The target was a TerB family tellurite resistance protein from Campylobacter.

Target sequence: MGFDIKCKFLSLFREFLVYHHRSLEFRAKVFAAIISAKLNPEEDDFENLYDISSEIYGSDENRKLVLIETTKEYVSRIKRKDPMTLDSLLLAIDQAIRANKNYALKIDFEHLRRLIDADEYEGLVQQRVYDFLLYEVKTYAPNR

Starting binder sequence: SKSPLARLLAQADINPEARRQYNMLKELYEKIAKKVGVKPNDKDFKEFMLLFAEKYDEYGDLDFDEVVEFMMKKLN

Modelled complex:
Amino acid sequence: MGFDIKCKFLSLFREFLVYHHRSLEFRAKVFAAIISAKLNPEEDDFENLYDISSEIYGSDENRKLVLIETTKEYVSRIKRKDPMTLDSLLLAIDQAIRANKNYALKIDFEHLRRLIDADEYEGLVQQRVYDFLLYEVKTYAPNR
Amino acid sequence: SKSPLARLLAQADINPEARRQYNMLKELYEKIAKKVGVKPNDKDFKEFMLLFAEKYDEYGDLDFDEVVEFMMKKLN
Repeated sequence: MGFDIKCKFLSLFREFLVYHHRSLEFRAKVFAAIISAKLNPEEDDFENLYDISSEIYGSDENRKLVLIETTKEYVSRIKRKDPMTLDSLLLAIDQAIRANKNYALKIDFEHLRRLIDADEYEGLVQQRVYDFLLYEVKTYAPNR
Repeated sequence: SKSPLARLLAQADINPEARRQYNMLKELYEKIAKKVGVKPNDKDFKEFMLLFAEKYDEYGDLDFDEVVEFMMKKLN
């Protein structure tokens, strides 16, 4: 195999990995939207997210930890009223899906349901975020 | 080979999914070769296929069609 073909392929693969890493950031935004919608996010929410991350990333411990830490950062920013709000996060999710409809395929509603609190007060806004995401996927997800 | 994708692609003559993926990789290889101005050939395609499988299987969470379609779009 010629040097030129190998170099072009490796360049394309590196570009794909940048996109794929942004898919991790997209997942973190979705999880942060559900968790930050609680009145009182708890450490148990992130323990549940770790279990979910094992279903997504298998044995890739580094990606699991990056997902958890990125999600925690978004939740923290929303809760301390940094300029980030839940509404701005949902807008960013919508914009990402509109720019690349494959992001809609990254949303697993079984995973999201496991993060929705059974307590009516904690879960009220979480259910609204869940319904928003369901609308996004129904509207934009490619047929696959 | 230790690569699960490489083992699947070696079955392209008897496995329809392996045949489909083999054909997608051949199209990608030919498009890369055209882009860099190199004449495609079967020996170099086999080496390309093994390199693709090695890189693909370094990760546990890649989708084959997504990777190939991403690269094809970038080559347009």

All structures and outcomes below came from computational prediction, and none was measured in an assay.

## Variant 1: E69L

The binder substitution E69L scored level with the starting design, which remained the reference. Glu69, on helix 4, had no persistent target contact, and leucine only grazed target Arg144, probably burying too little surface to matter.

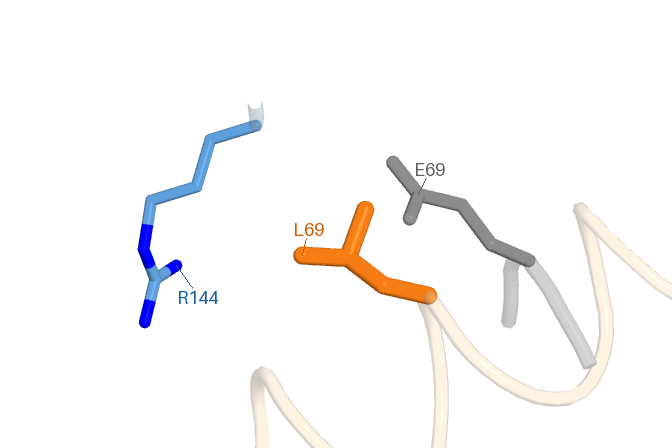
E69L near target Arg144, with the old side chain gray, the new one orange and the target blue. Throughout, dashed lines are the polar contacts of just the one model drawn; the text follows the consensus of the predictions, so the two can differ.

## Variant 2: M71I

M71I, also on helix 4, was computed to be neutral and was not kept. Methionine lay against target Phe9, Leu12 and Phe13. The shorter isoleucine held the first two, while binder Val67 picked up Phe13, perhaps compensating.

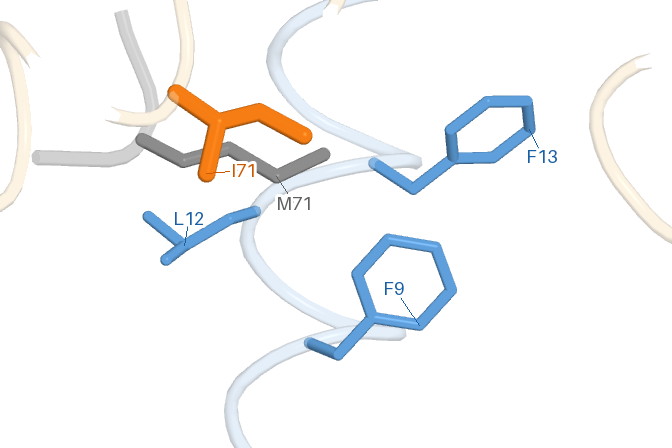
M71I beside target Phe9, Leu12 and Phe13.

## Variant 3: I32V and D61T

Together, I32V and D61T scored about the same as the reference and were set aside. On helix 2, valine retained target Ile5 and Lys8 but lost Phe9 and Leu12. The loop threonine gave up aspartate's hydrogen bond to target His20. These contacts appeared dispensable here.

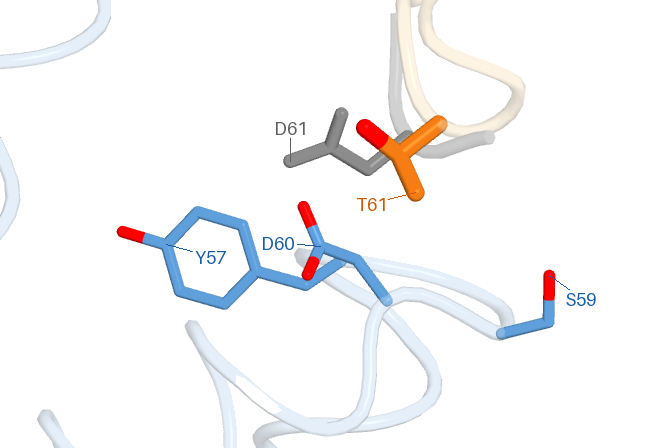
D61T near target Tyr57, Ser59 and Asp60, with the old binder superposed on the new pose.

## Variant 4: L51I

L51I left predicted stability essentially unchanged and was not adopted. Isoleucine preserved this helix 3 position's contacts with target Met1 and Phe9 and added Lys6, suggesting that either hydrophobic shape fitted.

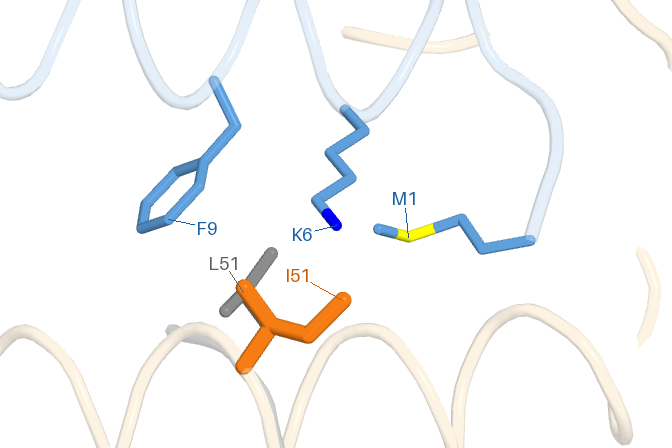
L51I among target Met1, Lys6 and Phe9.

## Variant 5: V38R and E66D

V38R with E66D scored far below the reference and was discarded. The binder's loop residue Val38 had touched target Ile5. Glu66, on helix 4, had rested against target Phe16, hydrogen-bonded to Tyr19 and formed a salt bridge with Lys106. The shorter aspartate may have fallen short of these partners, but the binder could not be placed reliably, and neither substitution was tested alone.

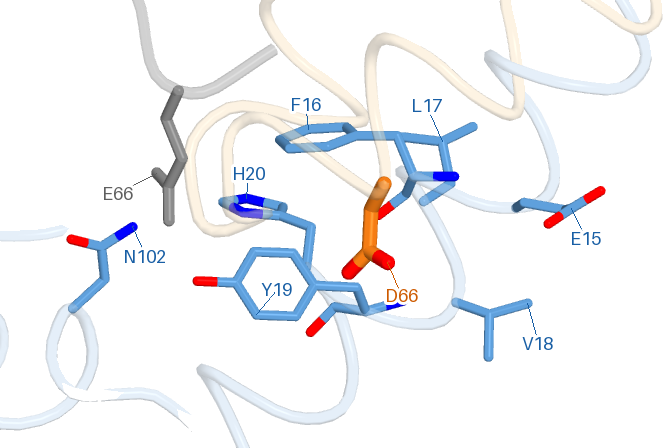
E66D superposed on the earlier pose, near target Phe16, Tyr19 and Asn102.

## Variant 6: V38E

V38E made no appreciable computed difference, so the reference stood. Glutamate maintained the loop's contact with target Ile5, which binder Val36 now also touched. It approached the like-charged target Asp4 without an evident net penalty.

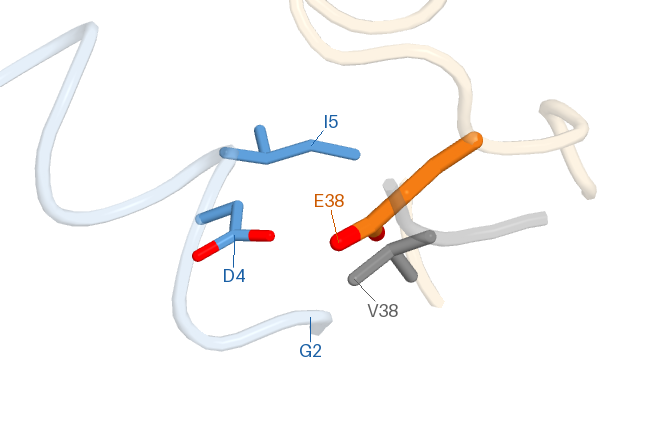
V38E beside target Gly2, Asp4 and Ile5.

## Variant 7: E66F

E66F was predicted to destabilize the complex severely and was rejected. Phenylalanine could reproduce neither glutamate's hydrogen bond to target Tyr19 nor its salt bridge with Lys106. Those losses or the ring's bulk may have been responsible, although the modelled arrangement was too uncertain to show new contacts.

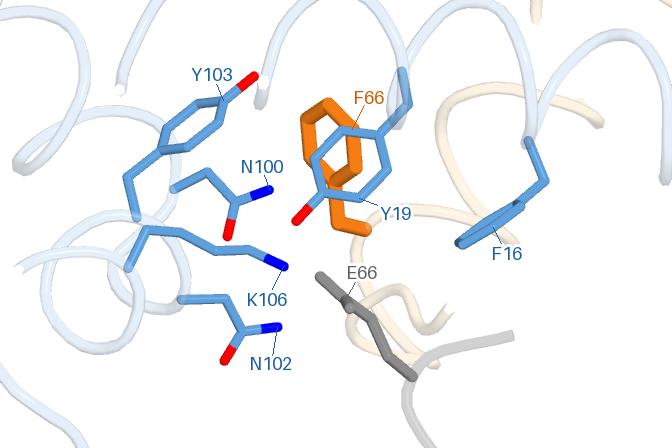
E66F superposed on the earlier pose, near target Phe16, Tyr19 and Lys106.

## Variant 8: V38E and K73S

The combination of V38E and K73S scored above the starting design and became the reference. Binder Glu38 again lay near target Asp4 and Ile5. On helix 4, Lys73 had lacked a stable partner, whereas serine hydrogen-bonded to target Asn102, against which binder Phe70 now also packed. Because V38E alone had been neutral, the gain probably arose from K73S, at least in this pairing. A short hydroxyl side chain may have met the asparagine amide more readily than a long, flexible lysine.

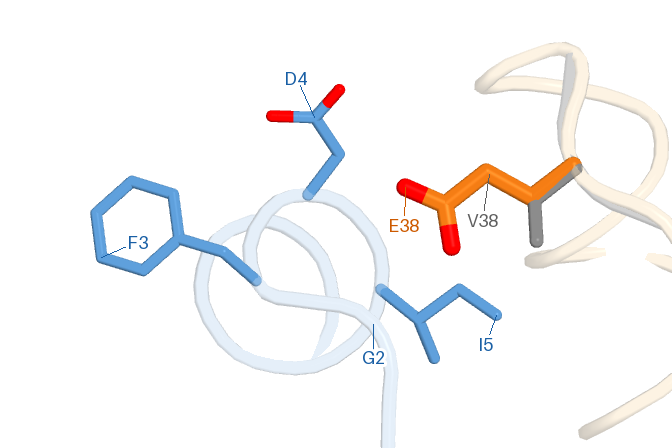
V38E near target Asp4 and Ile5, with the old binder superposed on the new pose.

## Variant 9: F48A

Against the new reference, F48A was computed to be strongly unfavorable and was dropped. Phe48, on helix 3, had contacted target Met1 and Phe9, and alanine reached neither. Binder Asp44 and Glu47 also lost their hydrogen bonds to the Met1 backbone. The ring thus seemed both to fill hydrophobic space and to position the target's N-terminus, roles that new contacts elsewhere did not replace.

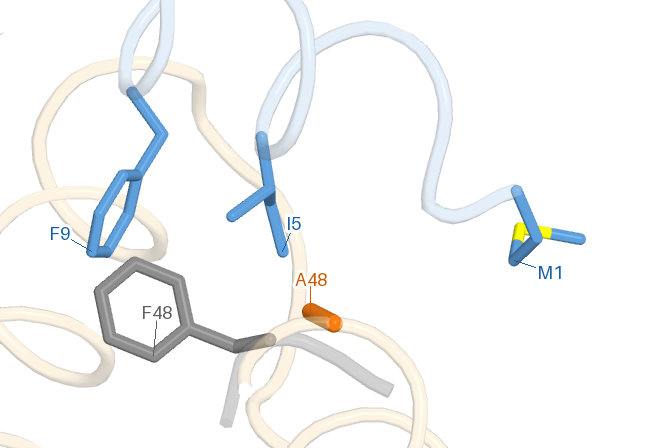
F48A facing target Met1, Ile5 and Phe9.

## Variant 10: L62Y

The loop substitution L62Y scored below the reference and was not retained. Tyrosine kept leucine's contacts with target Phe16 and His20 but exchanged Phe13 for Leu17. Nearby, binder Tyr59 lost Leu17, and binder Asp61 lost its polar links to target His20 and Arg63, suggesting that the larger ring crowded the loop.

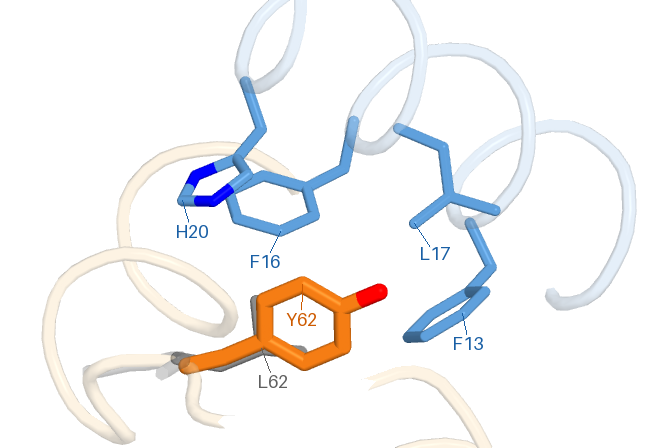
L62Y among target Phe13, Phe16, Leu17 and His20.

## Variant 11: V67M

With V67M, the design scored on a par with the reference, which was kept. Methionine extended from helix 4 beyond valine's partner, target Phe16, to Phe9 and Phe13. Binder Leu51 and Lys55, however, lost target Lys6 and Leu10 respectively, possibly cancelling the benefit.

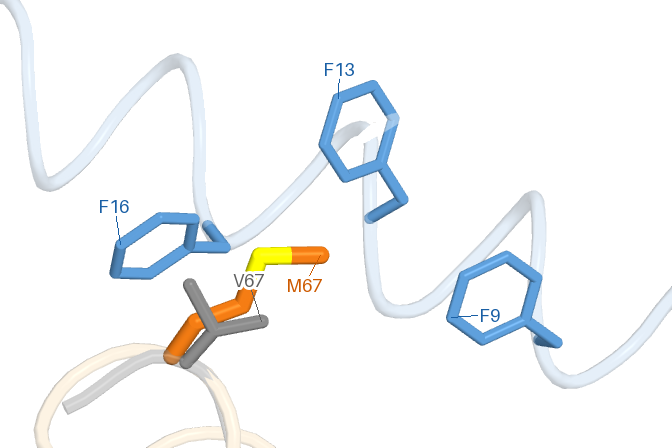
V67M against target Phe9, Phe13 and Phe16.

## Variant 12: A33E and F70M

A33E and F70M were jointly predicted to destabilize the complex, and neither was carried forward. On helix 2, glutamate touched target Ile5 as alanine had. On helix 4, methionine lost phenylalanine's contact with target Glu15, and the hydrogen bond from binder Ser73 to target Asn102 disappeared. Either the missing ring or a charge beside hydrophobic Ile5 could have contributed.

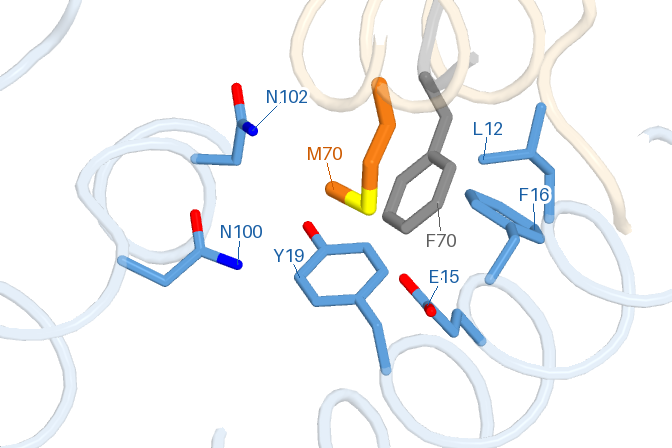
F70M near target Glu15, Phe16, Tyr19 and Asn102.

## Variant 13: F48L and K74R

Pairing F48L with K74R was computed to be unfavorable, leaving the reference in place. Binder Leu48 held target Phe9 but lost Met1, while Arg74, on helix 4, traded packing against target Leu12 for a salt bridge with Glu15. The loss at Met1 echoed F48A, although the two substitutions' effects could not be separated.

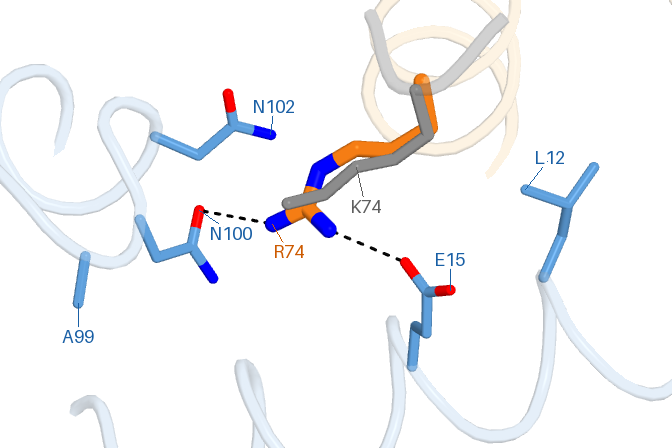
K74R near target Leu12, Glu15 and Asn100.

## Variant 14: Y59R and D61S

The variant carrying Y59R and D61S in the loop scored below the reference and was discarded. Arginine retained target Leu17 but lost tyrosine's aromatic contact with Phe13. Serine lacked aspartate's hydrogen bond to target His20 and salt bridge with Arg63. The earlier tolerance of D61T pointed tentatively to Y59R, but the starting design had no Arg63 salt bridge to lose.

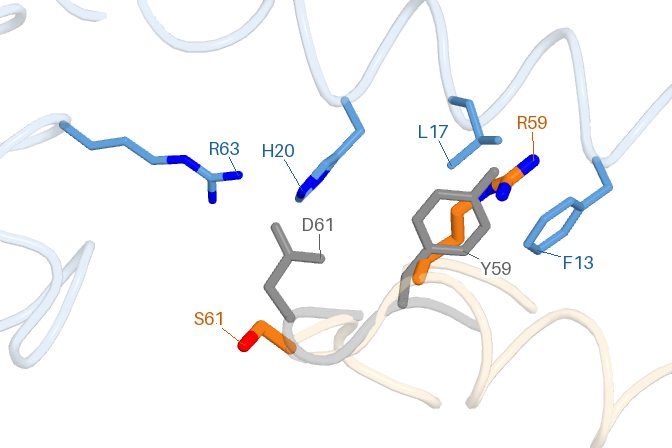
Y59R and D61S beside target Phe13, Leu17, His20 and Arg63.

## Variant 15: L51E

A large destabilization was predicted for L51E, which was rejected. Glutamate still touched target Met1 and Phe9 but no longer Lys6, and hydrogen bonds elsewhere to target Tyr19 and His20 were lost. Since isoleucine had been tolerated, the likely cost was burying a charge among nonpolar side chains.

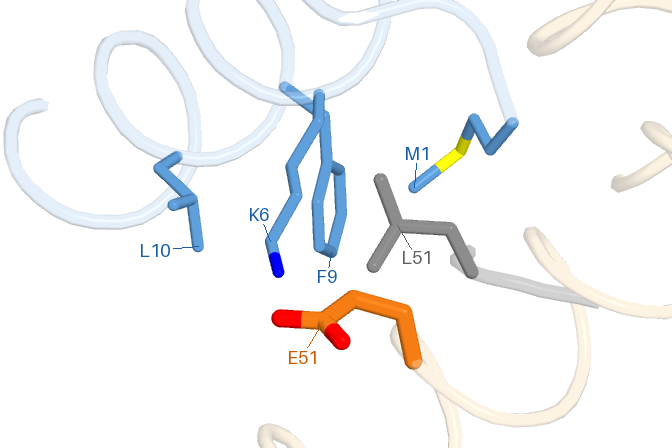
L51E among target Met1, Lys6, Phe9 and Leu10.

## Variant 16: F70Y

F70Y was predicted to stabilize the complex and was adopted. Tyrosine preserved the ring's contacts with target Glu15, Phe16, Tyr19 and Asn102 and added a hydrogen bond to Asn100. Binder Lys74 also bonded to Asn100, while binder Glu66 lost its hydrogen bond to Tyr19. The hydroxyl apparently engaged the site's polar edge without sacrificing aromatic packing.

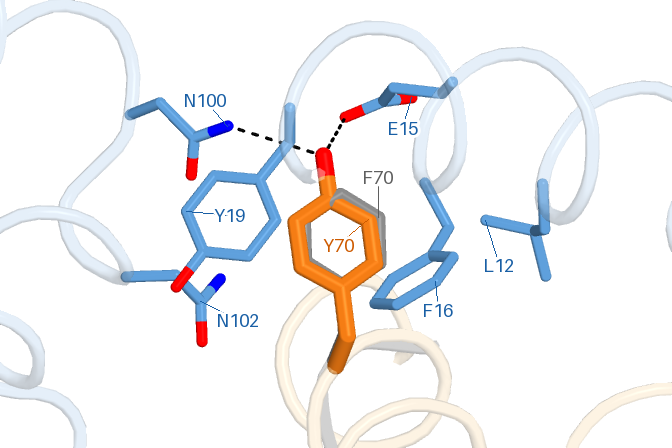
F70Y beside target Glu15, Phe16, Tyr19, Asn100 and Asn102.

## Requirements of the target

The best design combined V38E, F70Y and K73S, scored far above the start and had a confidently predicted interface.

Final binder sequence: SKSPLARLLAQADINPEARRQYNMLKELYEKIAKKVGEKPNDKDFKEFMLLFAEKYDEYGDLDFDEVVEYMMSKLN

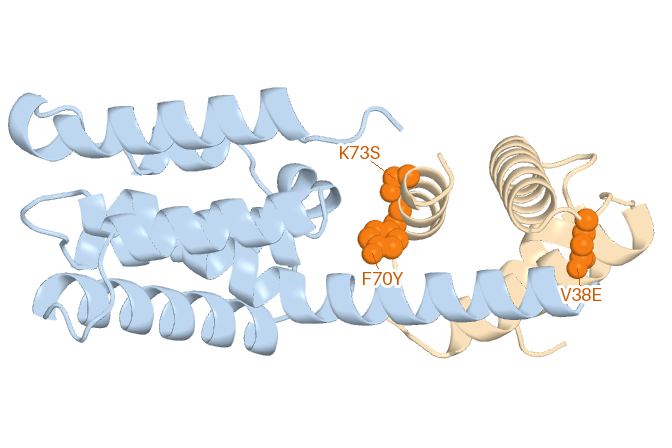
The final complex, with the target pale blue, the binder pale orange and the substituted side chains as orange spheres.

The predictions favored nonpolar coverage of target Met1, Ile5, Phe9, Leu12, Phe13 and Phe16. In the binder, this meant a large aromatic residue at position 48, leucine or isoleucine at 51, and leucine rather than tyrosine at 62. Positions 32, 67 and 71 accepted other hydrophobic side chains without gain.

Around this core, the predictions favored binder Glu66 opposite target Lys106, and hydroxyl groups on binder Tyr70 and Ser73 facing target Asn100 and Asn102. Binder Tyr59 and Asp61 were better retained than replaced together. The clearest changes to avoid were truncating position 48, introducing a negative charge at 51 and placing an aromatic ring at 66.